# Side-chain replacements in a minibinder against a GNAT acetyltransferase

The starting design is a helical minibinder of 90 residues, modelled with one helix and two loops against a GNAT family N-acetyltransferase from Betaproteobacteria.

Target sequence: MTDIKIRHSETHDVDAVRQIAAHPAVYANTLQHPFPSLEKWQTRLERAREHGVSLVAEIDGVVVGHLGLHPEPNPRRRHAAGLGMMVDAAHHGRGVGSRLLASAIDLAENWLNITRLELTVFTDNRAAIALYEKHGFRIEGESPGYALRDGVHASVYHMARLKARQ

Starting binder: RSYRPTPEEQAALQRLLERIGPAEEMEDFEKAVREGIASEEEIKAALSYYQFLEDPQEMFAGSGASGIDPADLSELVELIESILEKAERQ

Here is the predicted structure of the unmutated complex.
């Protein structure tokens, strides 16, 4: 398997994306709860498609990753968007995250006039931090004790990528 | 079909929208609130959008990171839900 296809999510992708979020190695690194609801994910993806961008990654017709891009509401921040990403636990380390992120960066910077991409990531998620740094994100700050995770308050970094002037 | 918020509803909407700040996508809804009359379609669009801002995605406490108070978003969503329910009944 050598071909990762990136496309917009569709209604039929809901259960596949929900199943990615159901794995402890995935939801523990997000703000999602265990036991993801199909109905809630259906609504979540519908809103993401309407108000932002919702991408999936496929390998051999199987959805193995999701990325959401969320433009900032305030007109003074119309150049900014947040993003969030999940990769199926069985497909970690195969370049899925990098392809999703590269596709989202290209879309944001070259087609949506977004020049600042923002995200949060748990400070102990070294693989995700390394991936984001590889794609030009830099840490801008830290929020200590940001979210409860498995009984312990965990900290997040705030990271951002600014479009290069070239 | 159009709905006229009660004076109390309009005042609450205006206060919450002021605290949350302008949203480019919601320009029509913000204008409708100022004018005291909104179509059912505008109310539905606003509900969908503010619920989108309220609902975090993967690492998406992003709405909090944008400086919008989650309590204000929750209160606005609840108020819009109530108003939509009334608009649908008339």
């Amino acid at each position: 398997m050598t071909d990762i296809k990136i496309r917009h999510s569709e209604t039929h992708d809901v259960d596949a994306v929900r199943q990615i979020a159901a794995h402890p190695a995935v939801y523990a690194n997000t703000l999602q709860h265990p036991f993801p609801s199909l109905e809630k994910w259906q609504t979540r993806l519908e809103r993401a498609r309407e108000h932002g961008v919702s991408l999936v990654a496929e390998i051999d017709g199987v959805v193995v990753g999701h990325l959401g891009l969320h433009p900032e509401p305030n007109p003074r921040r119309r150049h900014a968007a947040g993003l969030g990403m999940m990769v199926d636990a069985a497909h970690h380390g195969r370049g899925v995250g990098s392809r999703l992120l590269a596709s989202a960066i290209d879309l944001a910077e070259n087609w949506l006039n977004i020049t600042r991409l923002e995200l949060t990531v748990f400070t102990d998620n070294r693989a995700a931090i390394a991936l984001y740094e590889k794609h030009g994100f830099r840490i801008e700050g830290e929020s200590p004790g940001y979210a409860l995770r498995d009984g312990v308050h965990a900290s997040v970094y705030h990271m951002a990528r600014l479009k290069a002037r070239q | 079909r159009s709905y006229r918020p009660t004076p109390e509803e309009q005042a609450a909407l205006q206060r919450l929208l002021e605290r949350i700040g302008p949203a480019e996508e919601m320009e029509d809804f913000e204008k409708a609130v100022r004018e005291g009359i909104a179509s059912e379609e505008e109310i539905k669009a606003a509900l969908s959008y503010y619920q989108f801002l309220e609902d975090p995605q993967e690492m998406f406490a992003g709405s909090g990171a944008s400086g919008i108070d989650p309590a204000d978003l929750s209160e606005l969503v609840e108020l819009i839900e109530s108003i939509l329910e009334k608009a649908e009944r008339q």

The binder's loop from Pro22 to Glu25 lies against target Pro73, Pro75, Arg78 and His51. Its third helix follows the target's helical stretch from Arg44 to His51, and beyond that, binder Phe60 and Ala61 reach target Gly84 and Tyr146.

All structures and binding outcomes here are computer predictions, not measurements. Each step makes one replacement in the best design so far, called the reference.

## Step 1: P22S

Serine replaces binder Pro22, a loop residue resting on target Pro75. From what the model says, P22S likely diminishes binding severely. The variant cannot be placed reliably, so there are no new contacts to read. Proline probably supplies both a nonpolar surface and a stiff backbone, and it stays.

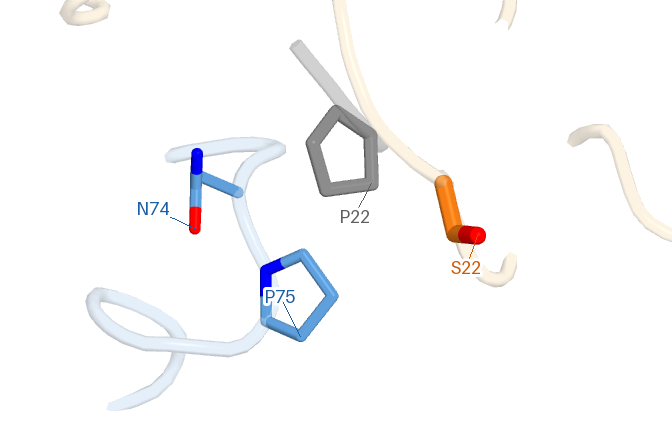
P22S beside target Asn74 and Pro75, with the old side chain gray, the new one orange and target residues blue. Only one of the repeated predictions is pictured each time, with dashes for its possible hydrogen bonds; the text counts only contacts that most of the models share.

## Step 2: Y49F

Consider Y49F, which takes the hydroxyl off a third-helix ring lying against target His51 and Pro73. Relative to the reference, predicted affinity is sharply lowered, and no dependable pose emerges. The contacts do not explain this, since phenylalanine could in principle pack the same way. Tyrosine is retained.

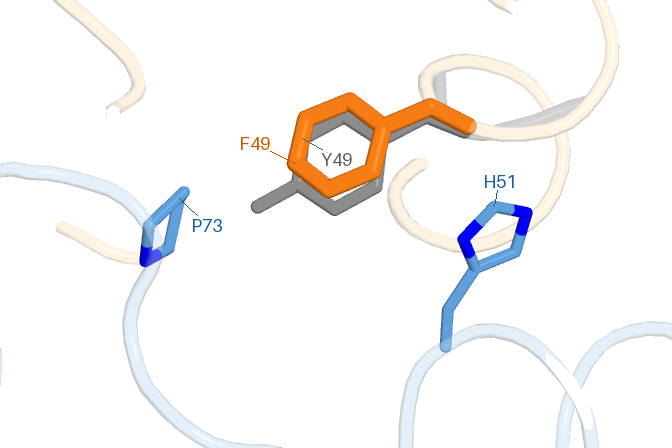
Y49F with target His51 and Pro73.

## Step 3: E25I

Binder Glu25, in the loop, hydrogen-bonds to target His51 and here becomes isoleucine. The model says E25I greatly weakens the interface, leaving the binder's position uncertain, and it is dropped. The lost hydrogen bond need not be the cause, as a side chain branched next to the backbone may simply suit this loop badly.

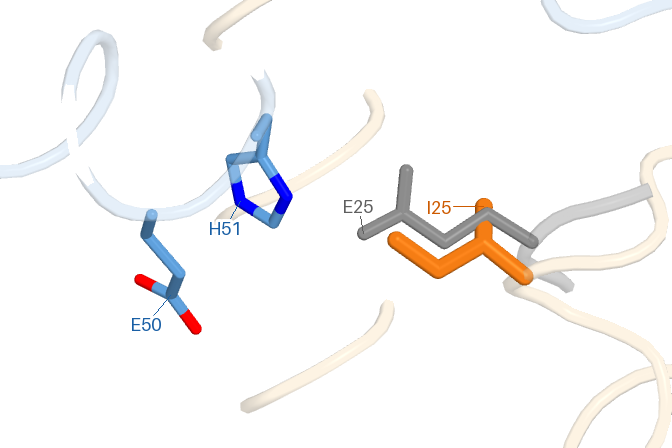
E25I near target Glu50 and His51.

## Step 4: E24P

In the same loop, binder Glu24 makes a main-chain hydrogen bond with target Pro73 and a salt bridge with target Arg78. Variant E24P, assessed against the target, shows a large loss in predicted affinity and is set aside. No convincing complex is found. Proline removes the charge and the backbone NH while restricting the loop's shape, and any of these could contribute.

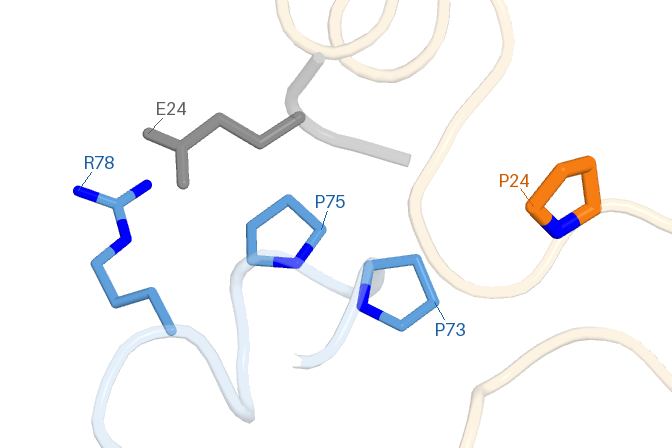
E24P laid onto the earlier design's pose, with target Pro73, Pro75 and Arg78.

## Step 5: A23E

Glutamate replaces binder Ala23, whose methyl group touches target Pro73. Our model suggests that A23E strongly hinders recognition of the target, and it offers no trustworthy arrangement of the pair. A long, charged side chain is plausibly a poor fit so near a proline ring. The starting design is still the reference.

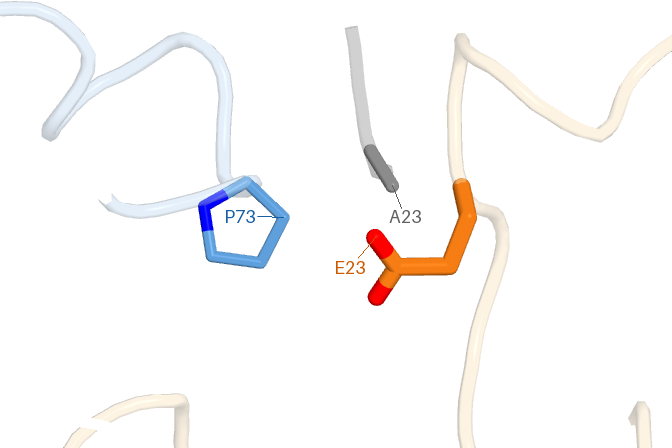
A23E next to target Pro73.

## Step 6: F52Y

Binder Phe52 projects from the third helix among target Arg47, Ala48, His51 and His70, and tyrosine adds a hydroxyl at its tip. Relative to the reference, F52Y is predicted to make a better binder.

The ring keeps those neighbours and gains a hydrogen bond to target His70. The likely benefit is a polar contact added at no cost in packing. F52Y is carried forward.

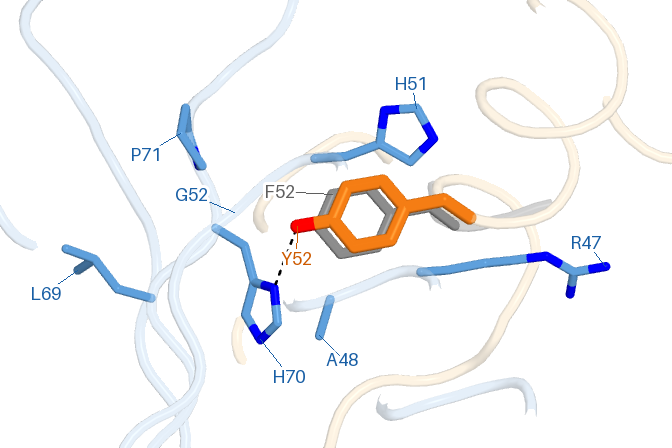
F52Y among target Arg47, Ala48, His51, Gly52, Leu69, His70 and Pro71.

## Step 7: E18A

Alanine replaces Glu18 in the binder's first helix, which has no lasting contact with the target. Going by the model, E18A likely diminishes binding a great deal, and the pose becomes unreliable. Direct contacts give no explanation, though the glutamate might help hold the binder's own structure. Glu18 is kept.

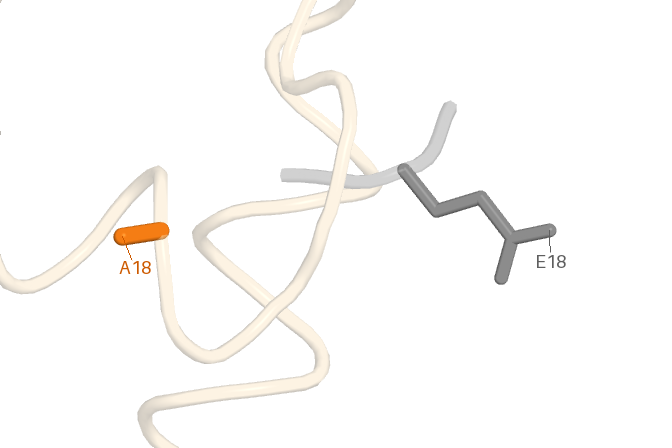
E18A laid onto the earlier design's pose, with no target residue near enough to draw.

## Step 8: Q51S

Take Q51S, which shortens a third-helix residue that both leans on target Arg47 and hydrogen-bonds to it. Predicted affinity is neither appreciably raised nor lowered. Serine still touches Arg47 but makes no hydrogen bond, which suggests that bond contributes little. The reference keeps Gln51.

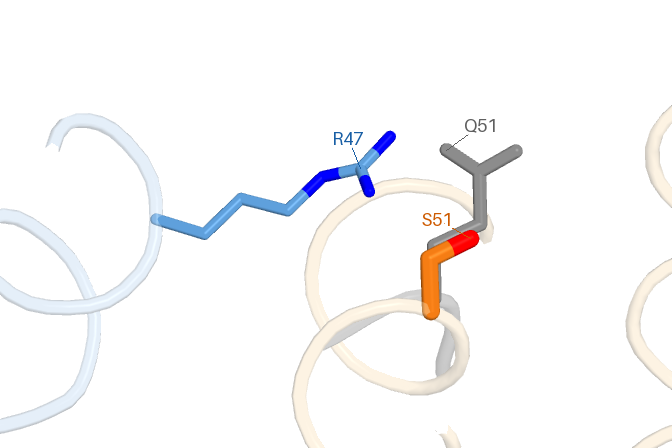
Q51S beside target Arg47.

## Step 9: P56A

Binder Pro56 sits in the third helix without consistently touching the target, and alanine takes its place. The model says P56A strengthens the interface.

The binder shifts on the target, and Ala56 now meets target His70. Binder Asp55 adds packing against target Arg44 and a salt bridge to Arg47, while binder Glu58 gains a hydrogen bond between its backbone and that of target Leu31. Binder Glu25 stops packing against target His51. Removing proline probably lets the helix settle into a better fit, so the benefit may extend well beyond the new methyl contact. P56A joins F52Y in the reference.

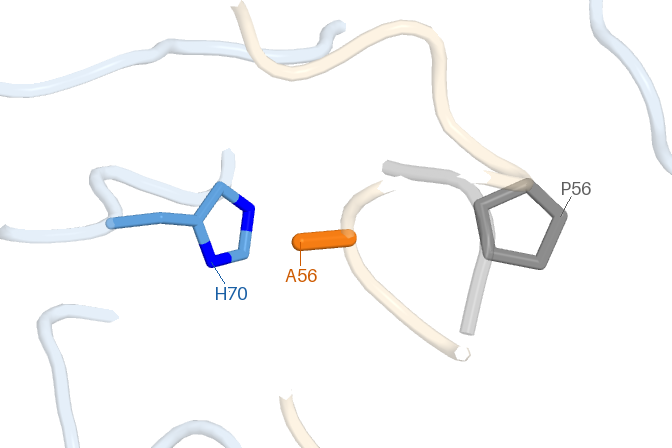
P56A with target His70, the old binder laid onto the new pose.

## Step 10: Y52Q

Glutamine replaces binder Tyr52, which nestles among target Arg47, Ala48, His51 and His70 and hydrogen-bonds to the last. For variant Y52Q, the computed result is a large loss in affinity.

Gln52 reaches only Arg47 and His51. Elsewhere, binder Tyr49 leaves target Pro73, binder Asp55 loses its salt bridge to target Arg44, and binder Met59 trades target Met86 for Arg44. A new contact between binder Phe60 and target Gly84 does not compensate. A flexible polar group apparently cannot seat the helix as a ring does, and Tyr52 stays.

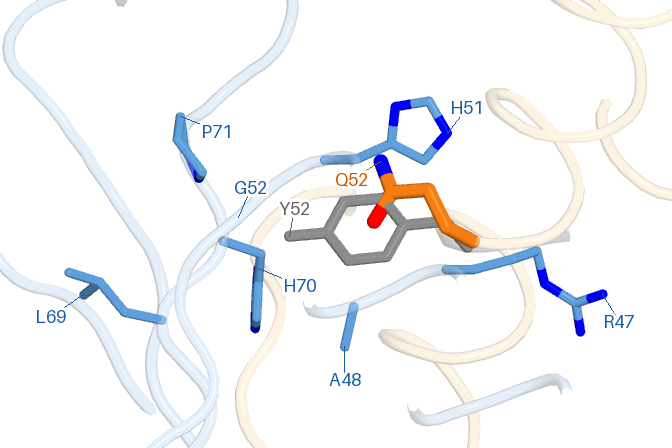
Y52Q among target Arg47, Ala48, His51, His70 and their neighbours.

## Step 11: Y52I

The same tyrosine, spanning the target's helix and its strand residue His70, now becomes isoleucine. Our model suggests that Y52I badly hinders recognition, with no credible placement of the binder. Alongside the phenylalanine and glutamine results, this implies that the site favors the reach and flat face of an aromatic ring over hydrophobicity alone. The reference is unchanged.

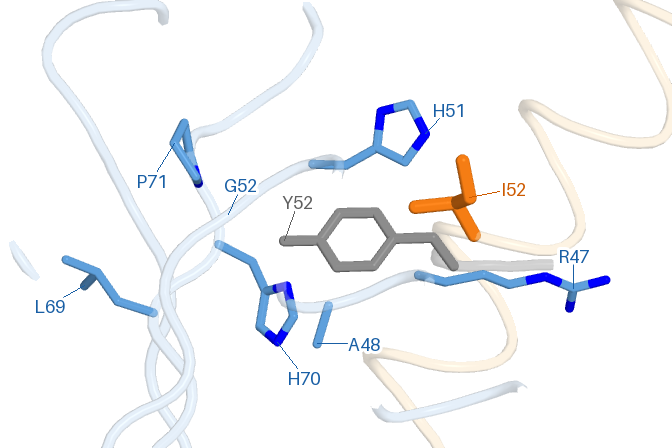
Y52I with target Arg47, Ala48, His51, His70 and adjacent residues.

## Step 12: R34E

This replacement reverses the charge of Arg34 in the binder's second helix, which has no regular partner on the target. In the prediction, R34E makes a roughly equivalent binder. Glutamate finds no partner either, so charge here seems to matter little to the interface. It is not adopted.

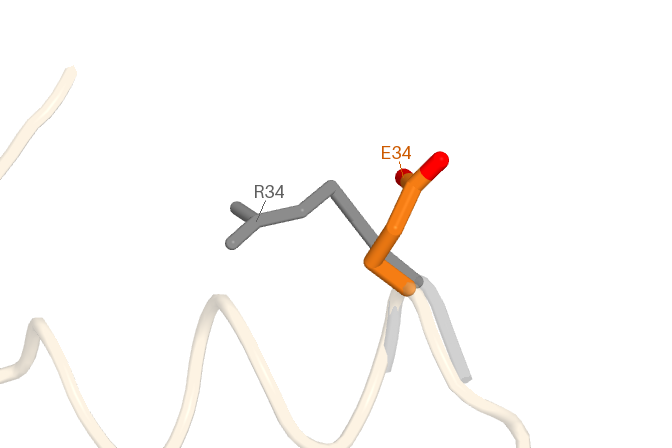
R34E, with no target residue close enough to show.

## Step 13: E88Q

Glutamine neutralizes Glu88 in the binder's fifth helix, another residue without a persistent target contact. From what the model says, E88Q likely has little or no effect on binding. The amide likewise stays out of the interface, which is presumably why. The reference retains Glu88.

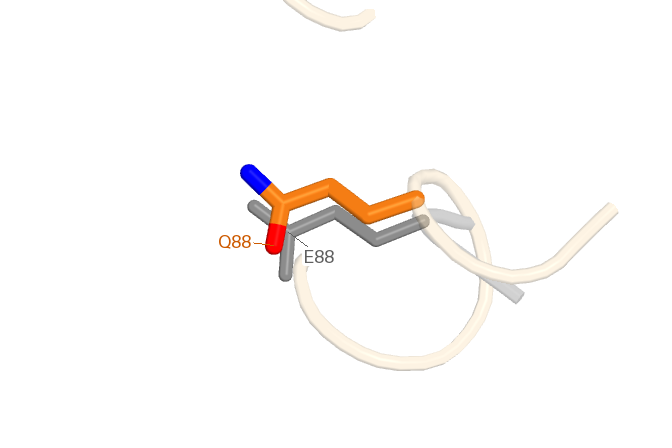
E88Q, with no target residue within drawing distance.

## Step 14: E25L

Consider E25L, which puts leucine where the binder's loop hydrogen-bonds to target His51. Relative to the reference, expected affinity is about the same, and the replacement is not carried forward.

Leu25 makes no stable target contact, and binder Ser48 loses its hydrogen bond to target Glu50, so both bonds look dispensable in this design. The contrast with E25I may reflect leucine's branch lying farther from the backbone. However, isoleucine was tried without F52Y and P56A, and the present interface may just be more forgiving.

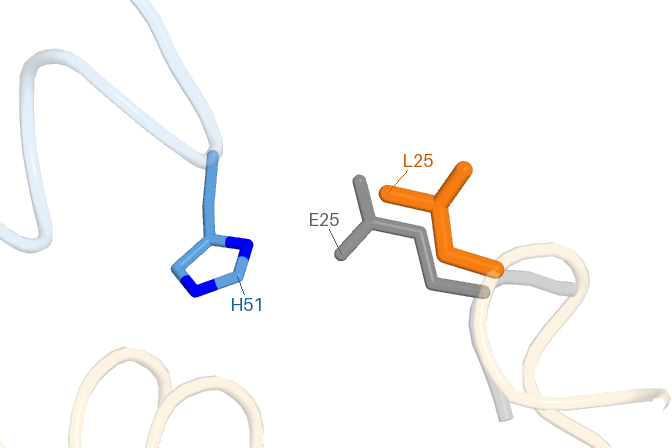
E25L near target His51.

## Step 15: E24I

Isoleucine replaces binder Glu24, which pairs with target Arg78 through its charge and with target Pro73 through its backbone. The model says E24I weakens the interface substantially.

The backbone bond survives, and Ile24 lies against target Pro75 and Arg78, but the salt bridge is gone. Binder Pro22 also parts from target Asn74, and binder Glu25 loses its bond to target His51. Both proline and isoleucine remove the carboxylate, which points to the charge pair as an anchor for the loop. Glu24 remains.

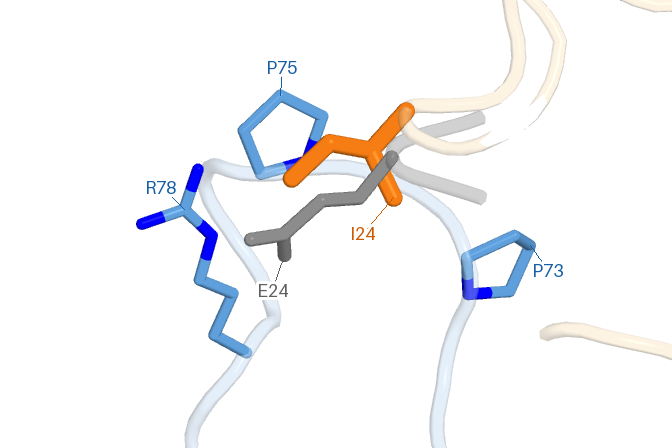
E24I with target Pro73, Pro75 and Arg78.

## Step 16: Y49I

Binder Tyr49, bridging target His51 and Pro73 from the third helix, becomes isoleucine. Modelled against the target, variant Y49I shows a large loss in affinity and is discarded.

Ile49 touches only His51, although binder Leu53 picks up a contact with Pro73. Binder Pro22 loses target Asn74, and the hydrogen bonds from binder Glu25 to target His51 and from binder Ser48 to target Glu50 disappear. Shorter reach may contribute, but phenylalanine also fared badly in the starting design, so the whole tyrosine, hydroxyl included, seems to matter.

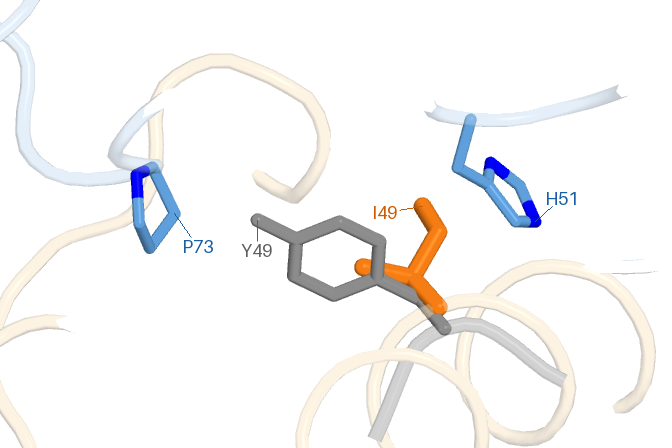
Y49I beside target His51 and Pro73.

## The final design: F52Y+P56A

The best design of the run carries F52Y+P56A. It is predicted to bind far better than the start, and its interface is modelled with confidence.

Final binder: RSYRPTPEEQAALQRLLERIGPAEEMEDFEKAVREGIASEEEIKAALSYYQYLEDAQEMFAGSGASGIDPADLSELVELIESILEKAERQ

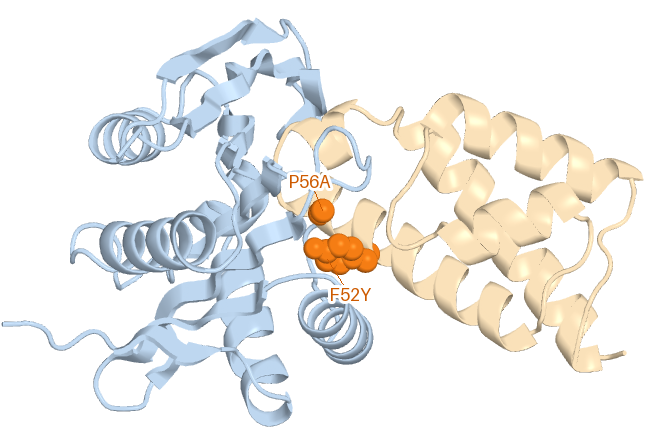
The whole final complex, with the target pale blue, the binder pale orange and the F52Y+P56A side chains as orange spheres.

## What this target wants from a binder

On the binder's third helix, the predictions favor an aromatic ring at position 52, preferably tyrosine, which packs among target Arg47, Ala48 and His51 and hydrogen-bonds to His70. They also favor tyrosine at 49 and alanine over proline at 56. In the loop, they favor Pro22 and a small Ala23 against the target's prolines, with Glu24 facing target Arg78.

In the final model, binder Asp55 and Glu58 meet the basic patch of target Lys40, Arg44 and Arg47. Binder Met59 lies against target Trp41 and Met86, and binder Phe60 sits in a pocket that includes target Leu31, Phe122, Tyr146 and Val156. These contacts suggest acidic and large nonpolar side chains respectively, though no step tests them.

Binder positions 34, 51 and 88 tolerate the replacements tried, as does 25 with leucine. The predictions argue against glutamine or isoleucine at 52, giving up Pro22 or Tyr49, glutamate at 23, and removing the charge at 24. They also caution against isoleucine at 25 and against alanine at 18, even though that position makes no lasting contact with the target.